Designing a minibinder against a YceI family protein

The target, a YceI family protein from Kordiimonadales: MKAFIAVFMLATAPAAASDWQLDREASHLGFAYQQTGAPTEGQFSAFDADISFDPADPAAAKIRVVVDLASIDLGAKDRNKIAADPIWFDSGAHSEAVFTATGATSLGGNRYRADGALAIKGIEKPATLDFTLDIDGDTAHAVGSATLARLDWDLGGGQYASERFIGFSVQVNFDIKAERIAP

The starting binder, 68 residues long: MLFREDIGQYRFEVKKEDGIYIFDVYFNESDNGGEDYHPFLRYKTDDEADVFEAKDEFKQIMRDFLNR

Backbone model:
Amino acid sequence: MKAFIAVFMLATAPAAASDWQLDREASHLGFAYQQTGAPTEGQFSAFDADISFDPADPAAAKIRVVVDLASIDLGAKDRNKIAADPIWFDSGAHSEAVFTATGATSLGGNRYRADGALAIKGIEKPATLDFTLDIDGDTAHAVGSATLARLDWDLGGGQYASERFIGFSVQVNFDIKAERIAP
Amino acid sequence: MLFREDIGQYRFEVKKEDGIYIFDVYFNESDNGGEDYHPFLRYKTDDEADVFEAKDEFKQIMRDFLNR
């Protein structure tokens, strides 16, 4: 019994969920919205993620994404300055947007859904990520989206905001590459 | 031209063309005293009251922004 237990304990590395290291330079976090009825896009150039995800057990997933709101790029300096204003992201007081999810659901094939919480401007609301995941050895590639209602986070809220200038719906699009962290 | 006002580096205009009211905002990208206006926003409506409400609403938003 002692020799069998010792051999079994030496032969069994801990079975942990795979940990993934974000490759930020190979990854993209963008969003699209309507400005006076015209499609408009932005992106964030600085973000990080802590990811525990195994396709064999998606219900055990843990996802945390932190976005540096000062890294917003709307294609013009005046637009980026406006986005940092208190009526919008209020980036001086709330420098980060944070998404967290515990568990993911398989939607068949390589498709998954993560229901989580998104905190922006000190306001936390539900948000759902839909994505495909392709794993090739130690490389993961996730491509997906979320649809958000900006006023849920008071982004351009109050009586000075309407759909006249900025639509209420925002589509987040992400293209994420990550490398498996060796156990 | 029904309205024109400069607020900081932003130029606000309201005009009517072919029965449509147009509210335009331009941003002056010049940093040397010249003029280098680029389109920032355009709002169109067939309702005169609506276009001026839109102009007043956005003007107040930008004044609040520029006074921070």

The binder's fourth strand forms backbone hydrogen bonds with target Gln35 and Thr36. Nearby lies a target helix bearing Asp78, Arg79, Lys81 and Ile82, while target loops present Asp85, Gln159, Tyr160, Arg164 and Phe165 to the binder's helix.

All structures and binding effects here are computed, not measured. Each variant is made from the baseline, the best design so far, and compared with it. Residues belong to the binder unless marked as the target's.

Q: Leu41 rests against target Thr36 and Phe165, and Asp64 grazes target Tyr160. If built, would L41A/D64Y beat the baseline?

A: Probably not; it is predicted to fall short. No reliable pose emerges. Alanine may leave a gap where leucine fitted, though either swap could be responsible.

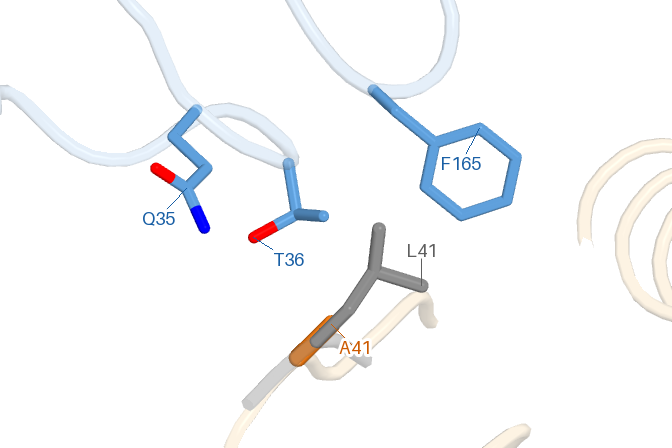
L41A beside target Gln35, Thr36 and Phe165, with the old side chain gray, the new one orange and target residues blue. The close-ups each come from a single predicted structure, whose polar contacts are dashed; only those that persist from model to model count as bonds in the text.

Q: Along the strand from Leu41, Tyr43 lies against target Arg164 and hydrogen-bonds to it. Is L41F/Y43E worth synthesizing for tighter binding?

A: No, it is expected to bind worse, and its placement is uncertain. Phenylalanine may crowd leucine's spot, or glutamate's charge may be a poor substitute for a ring against arginine.

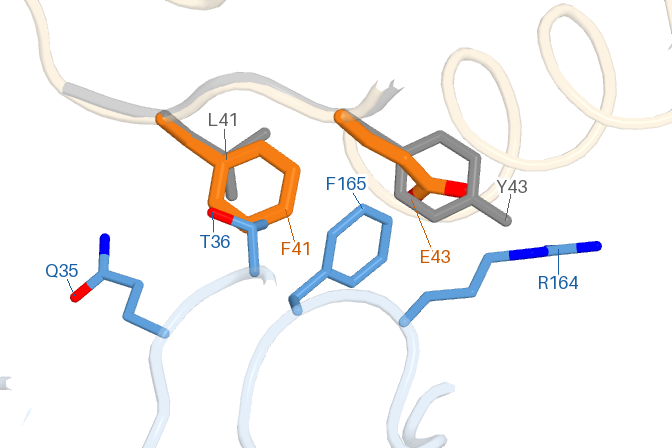
L41F/Y43E laid onto the earlier design's pose, near target Gln35, Thr36, Arg164 and Phe165.

Q: Thr45, on the fourth strand, makes no lasting target contact. Weaker or stronger with T45S?

A: Stronger, by prediction, and it becomes the baseline. Serine makes no lasting contact either, so the interface offers no explanation.

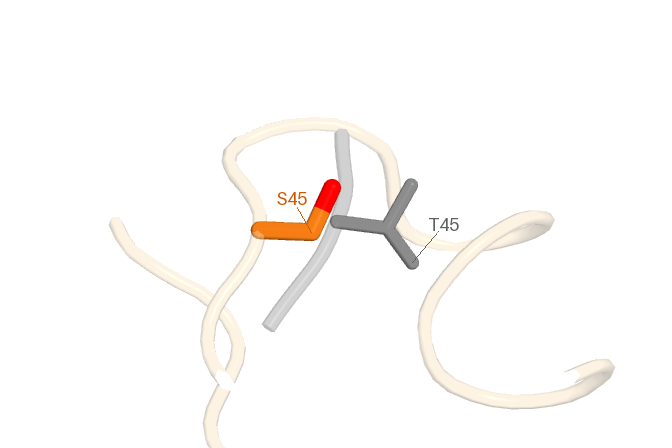
T45S, with no target residue close enough to draw.

Q: In the helix, Met62 grazes target Ile82, and Asp64 now hydrogen-bonds to target Gln159 and Tyr160. Is M62I/D64N tighter or looser than the baseline?

A: Tighter, as modelled, and both swaps are kept. Ile62 has no stable target contact, Asn64 bonds only to target Gln159, and Phe58 gains contact with target Tyr160. That added packing may help, but neither swap can be credited alone.

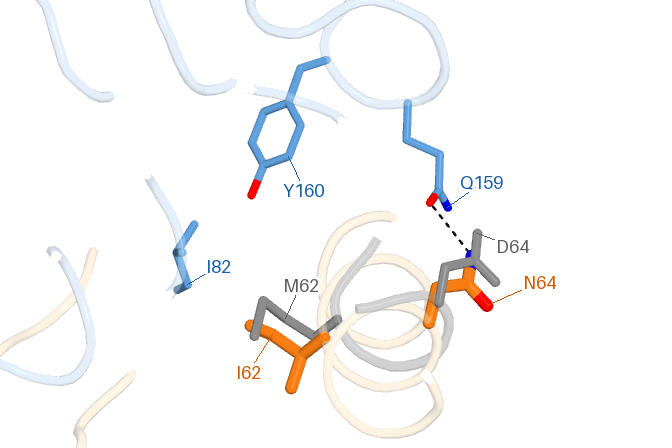
M62I/D64N near target Ile82, Gln159 and Tyr160.

Q: Tyr43 leans on target Thr36 and Arg164, hydrogen-bonding to the latter. What's the verdict on Y43H?

A: Unfavorable: predicted binding is much weaker, with no dependable pose. The smaller, more polar histidine probably cannot cover the surface that tyrosine does.

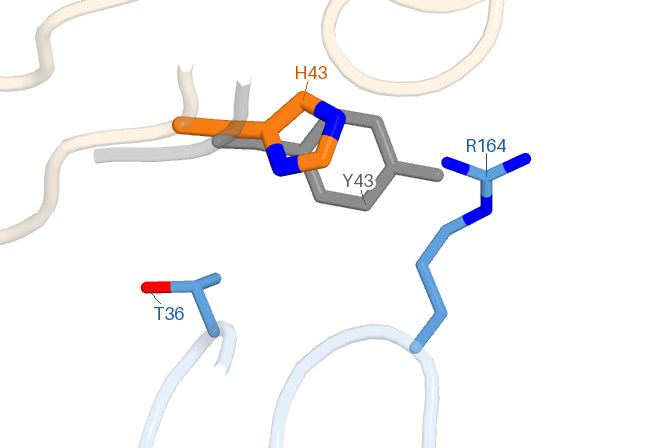
Y43H beside target Thr36 and Arg164.

Q: Phe27, on the third strand, touches target Asp78. Glu57, in the helix, forms a salt bridge with target Arg164 and touches target Phe165. Would F27Y/E57D outdo the baseline?

A: Probably not; computed binding is weaker. Both new residues keep those contacts, but hydrogen bonds vanish from Tyr43 to target Arg164 and from Asn64 to target Gln159. The shorter aspartate may pull the helix out of position, though the added hydroxyl could also matter.

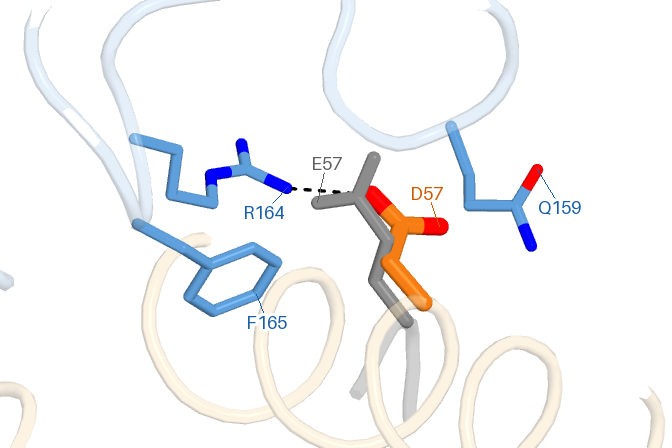
E57D near target Gln159, Arg164 and Phe165.

Q: Phe40 lies against target Asp78, Arg79 and Ile82, its backbone bonding to target Gln35 and Arg79. Phe58 meets target Tyr160 and Phe165. Is F40W/F58V worth making?

A: No, it is predicted to bind far worse and cannot be placed reliably. Tryptophan may be too bulky for the strand site, or valine too short to reach the target's rings from the helix.

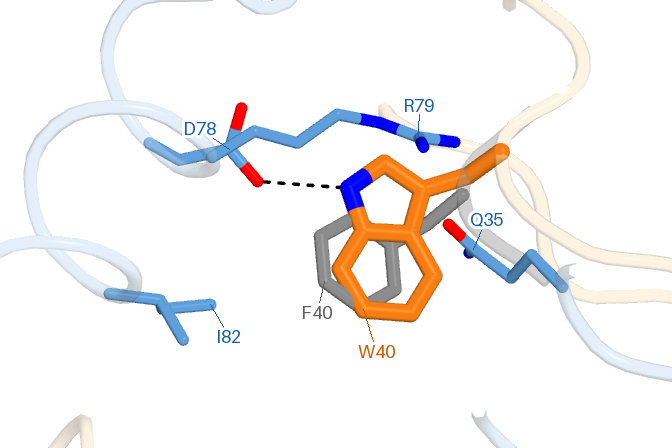
F40W beside target Gln35, Asp78, Arg79 and Ile82.

Q: In the helix, Glu53 forms a salt bridge with target Arg164, while Lys59 has no lasting target contact. Weaker or stronger with E53D/K59M?

A: Stronger in the prediction, so this is the new baseline. Asp53 only brushes target Arg164, Met59 finds no partner, and Tyr43 loses its hydrogen bond. These changes don't explain the gain, but suggest that both lost interactions are dispensable.

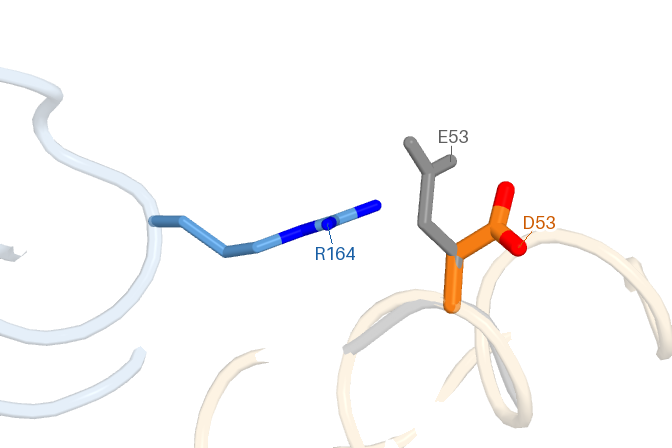
E53D beside target Arg164.

Q: Glu57 still pairs with target Arg164 and touches target Phe165, while Gln60 skims target Gln159. Is E57R/Q60N a tighter or a looser binder?

A: Looser, as computed. Arg57 rests on target Gln159, putting positive charge close to target Arg164. That target arginine gains bonds to Tyr43 and Asp53 but loses contact with Ala54. Trading attraction for repulsion is the likely cost.

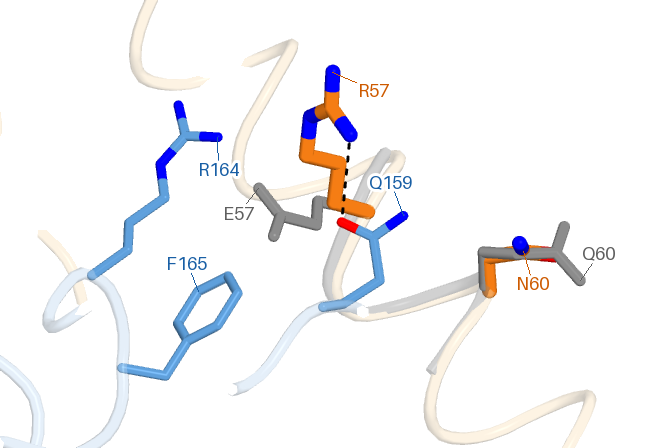
E57R/Q60N near target Gln159, Arg164 and Phe165.

Q: Ile61 nestles against target Gln159, Tyr160 and Phe165, and the terminal Arg68 forms a salt bridge with target Asp85. What's the verdict on I61M/R68W?

A: Unfavorable: a large predicted loss. Met61 retains only target Tyr160, which Phe58 no longer touches, and Trp68 has no stable contact. Both the thinner packing and the missing salt bridge could contribute.

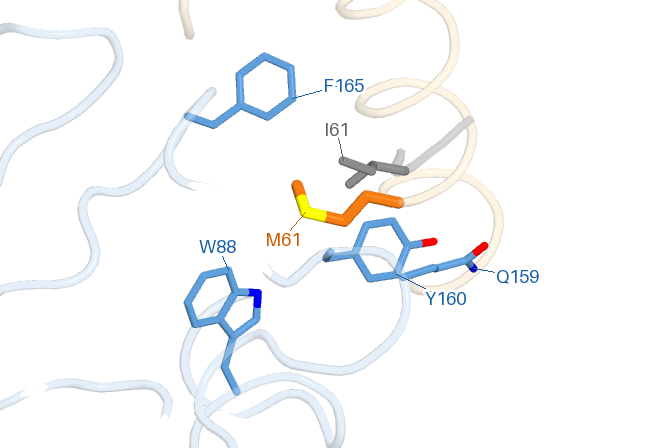
I61M among target Trp88, Gln159, Tyr160 and Phe165.

Q: Phe65, late in the helix, spans target Lys81, Ile82 and Asp85. If built, would F65L beat the baseline?

A: Probably not; it is predicted to fall far short. Leu65 reaches only target Ile82, and Phe58 loses target Tyr160, although Tyr43 regains its hydrogen bond. The ring's breadth seems to matter beyond simply being hydrophobic.

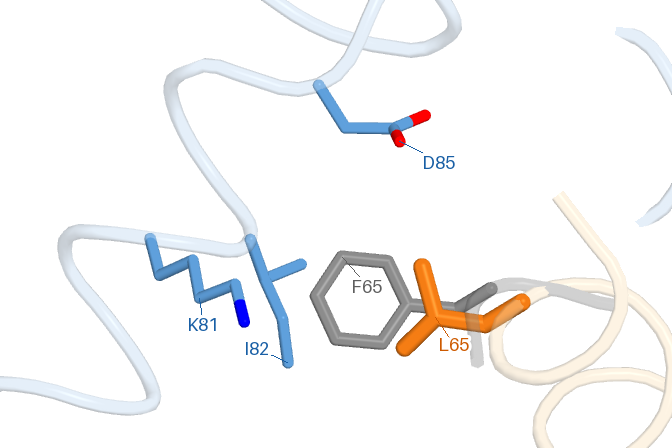
F65L beside target Lys81, Ile82 and Asp85.

Q: Phe58 contacts target Tyr160 and Phe165, and Asn64 touches and hydrogen-bonds to target Gln159. Is F58M/N64D worth synthesizing?

A: No, weaker binding is expected. Met58 keeps only target Phe165, and Asp64 bonds to target Tyr160 instead. Phe40 also loses target Asp78, and Ile61 loses target Gln159. Removing the ring or restoring the charge may loosen the wider fit.

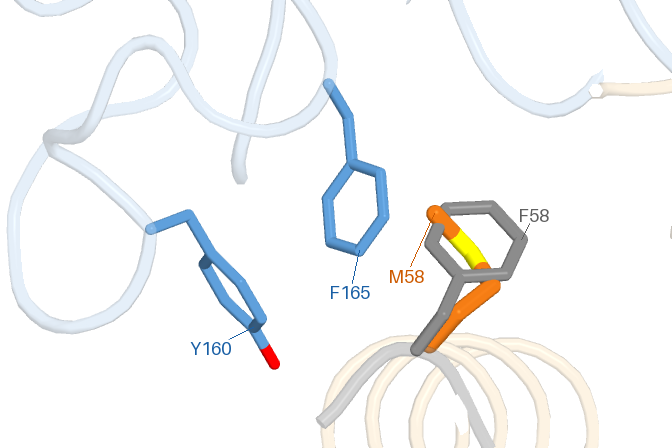
F58M beside target Tyr160 and Phe165.

Q: Ile61 sits against target Gln159, Tyr160 and Phe165. Weaker or stronger with I61V?

A: Much weaker, by prediction. Valine, one carbon smaller, keeps the other contacts but misses target Phe165. Methionine misses it too, suggesting that reaching this ring is central to isoleucine's role.

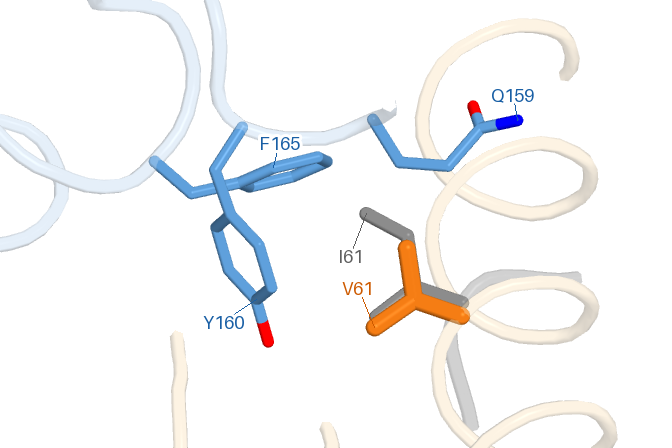
I61V beside target Gln159, Tyr160 and Phe165.

Q: Ala54 tucks against target Arg164 and Phe165, a helical turn from where Phe58 meets target Tyr160 and Phe165. Is A54Y/F58N tighter or looser than the baseline?

A: Far looser, as modelled, with no trustworthy pose. Tyrosine may not fit alanine's space, and polar asparagine is probably a poor partner for the target's rings. The effects cannot be separated.

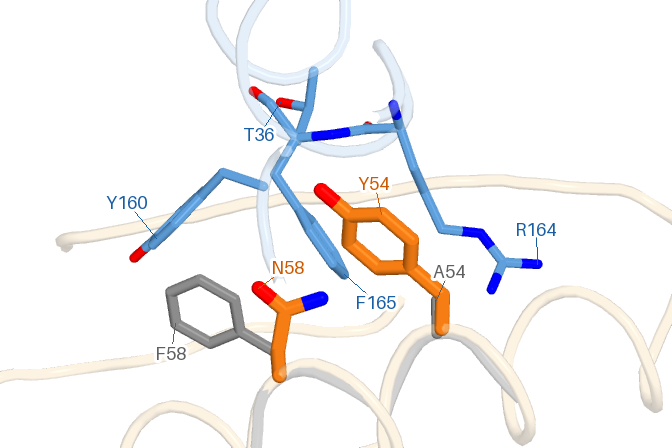
A54Y/F58N laid onto the earlier design's pose, near target Thr36, Tyr160, Arg164 and Phe165.

Q: Arg42 makes a backbone hydrogen bond to target Thr36, and Glu57 engages target Arg164 and Phe165. What's the verdict on R42Q/E57D?

A: Unfavorable: computed binding drops sharply. Those contacts survive and Arg68 adds packing against target Asp85, so the cause is unclear. Both variants containing E57D lose, hinting that glutamate's length matters, but neither isolates it.

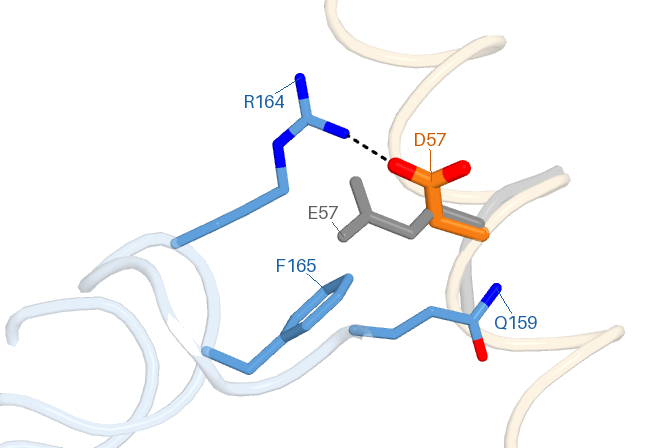
E57D beside target Gln159, Arg164 and Phe165.

Q: Phe40 covers target Asp78, Arg79 and Ile82, with backbone bonds to target Gln35 and Arg79. Would F40S beat the baseline?

A: Most likely yes, the prediction says, and it is carried forward. Serine keeps the bond to target Gln35 and hydrogen-bonds to target Asp78, which Tyr10 now touches. Glu29 trades its proximity to that acid for contact with target Lys77, while Phe58 loses target Tyr160. A polar side chain may suit this charged patch better.

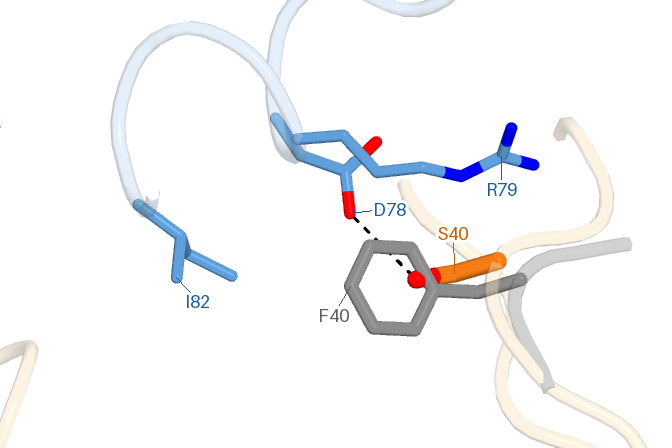
F40S beside target Asp78, Arg79 and Ile82.

Q: Ile7, on the first strand, has no regular target contact. Is I7V worth making?

A: Probably not; predicted binding looks unchanged, and Ile7 stays. Valine likewise makes no contact, presumably explaining the indifference.

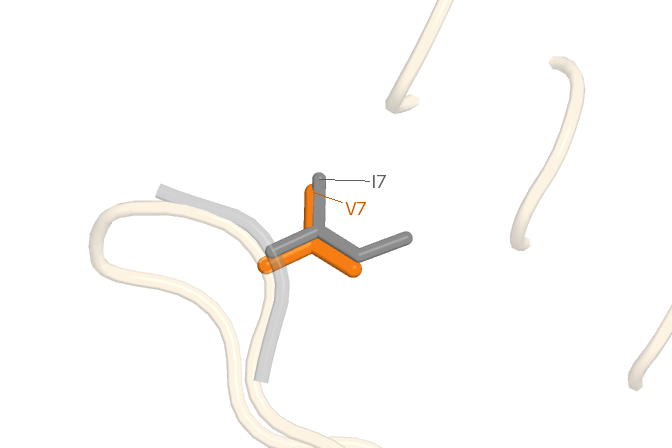
I7V, with no target residue near enough to show.

Q: Ser40 bonds to target Gln35 and Asp78, and Phe58 rests on target Phe165. Weaker or stronger with S40R/F58Y?

A: Stronger, as computed, and both swaps are kept. Arg40 preserves the backbone bond, lies along target Asp78 and Arg79, and forms a salt bridge with that aspartate. Tyr58 stays on target Phe165. Tyr10 and Glu29 lose their recent contacts, and Glu29 again sits near target Asp78. The salt bridge plausibly helps, but tyrosine's share is unknown.

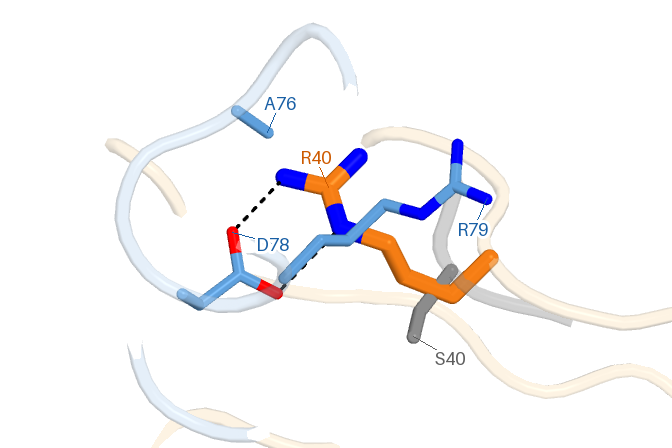
S40R near target Ala76, Asp78 and Arg79.

The best design overall carries F40R/T45S/E53D/F58Y/K59M/M62I/D64N and is predicted to bind far better than the start, with a confidently modelled interface. Its sequence: MLFREDIGQYRFEVKKEDGIYIFDVYFNESDNGGEDYHPRLRYKSDDEADVFDAKDEYMQIIRNFLNR

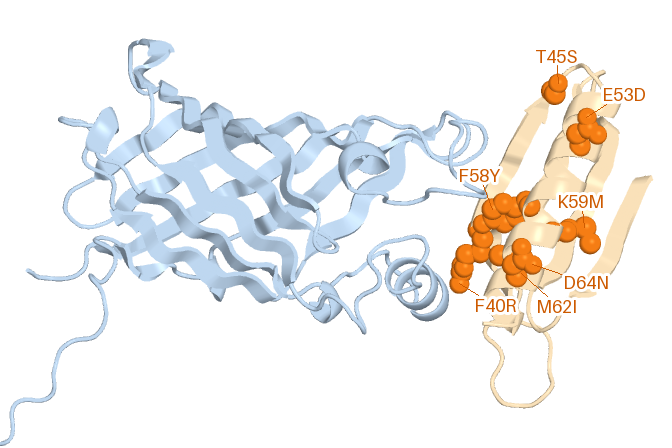
The whole final complex, with the target pale blue, the binder pale orange and side chains that differ from the start as orange spheres.

The predictions favor close hydrophobic packing along the binder's helix and fourth strand. The clearest cases are Ile61 against target Phe165, Phe65 across target Lys81, Ile82 and Asp85, and Tyr43 against target Thr36 and Arg164. At position 40 they favor a polar or positive partner for target Asp78, with the strand's backbone bonds to target Gln35 and Thr36 intact.

Paired swaps give more tentative support to Leu41, a small Ala54 and an aromatic residue at 58 around target Phe165. The same holds for Glu57 facing target Arg164, Asn64 facing target Gln159, and Arg68 facing target Asp85. The predictions argue against shrinking 43, 61 or 65 and, less certainly, against bulk at 54, a shorter or positive side chain at 57, or removing the ring at 58.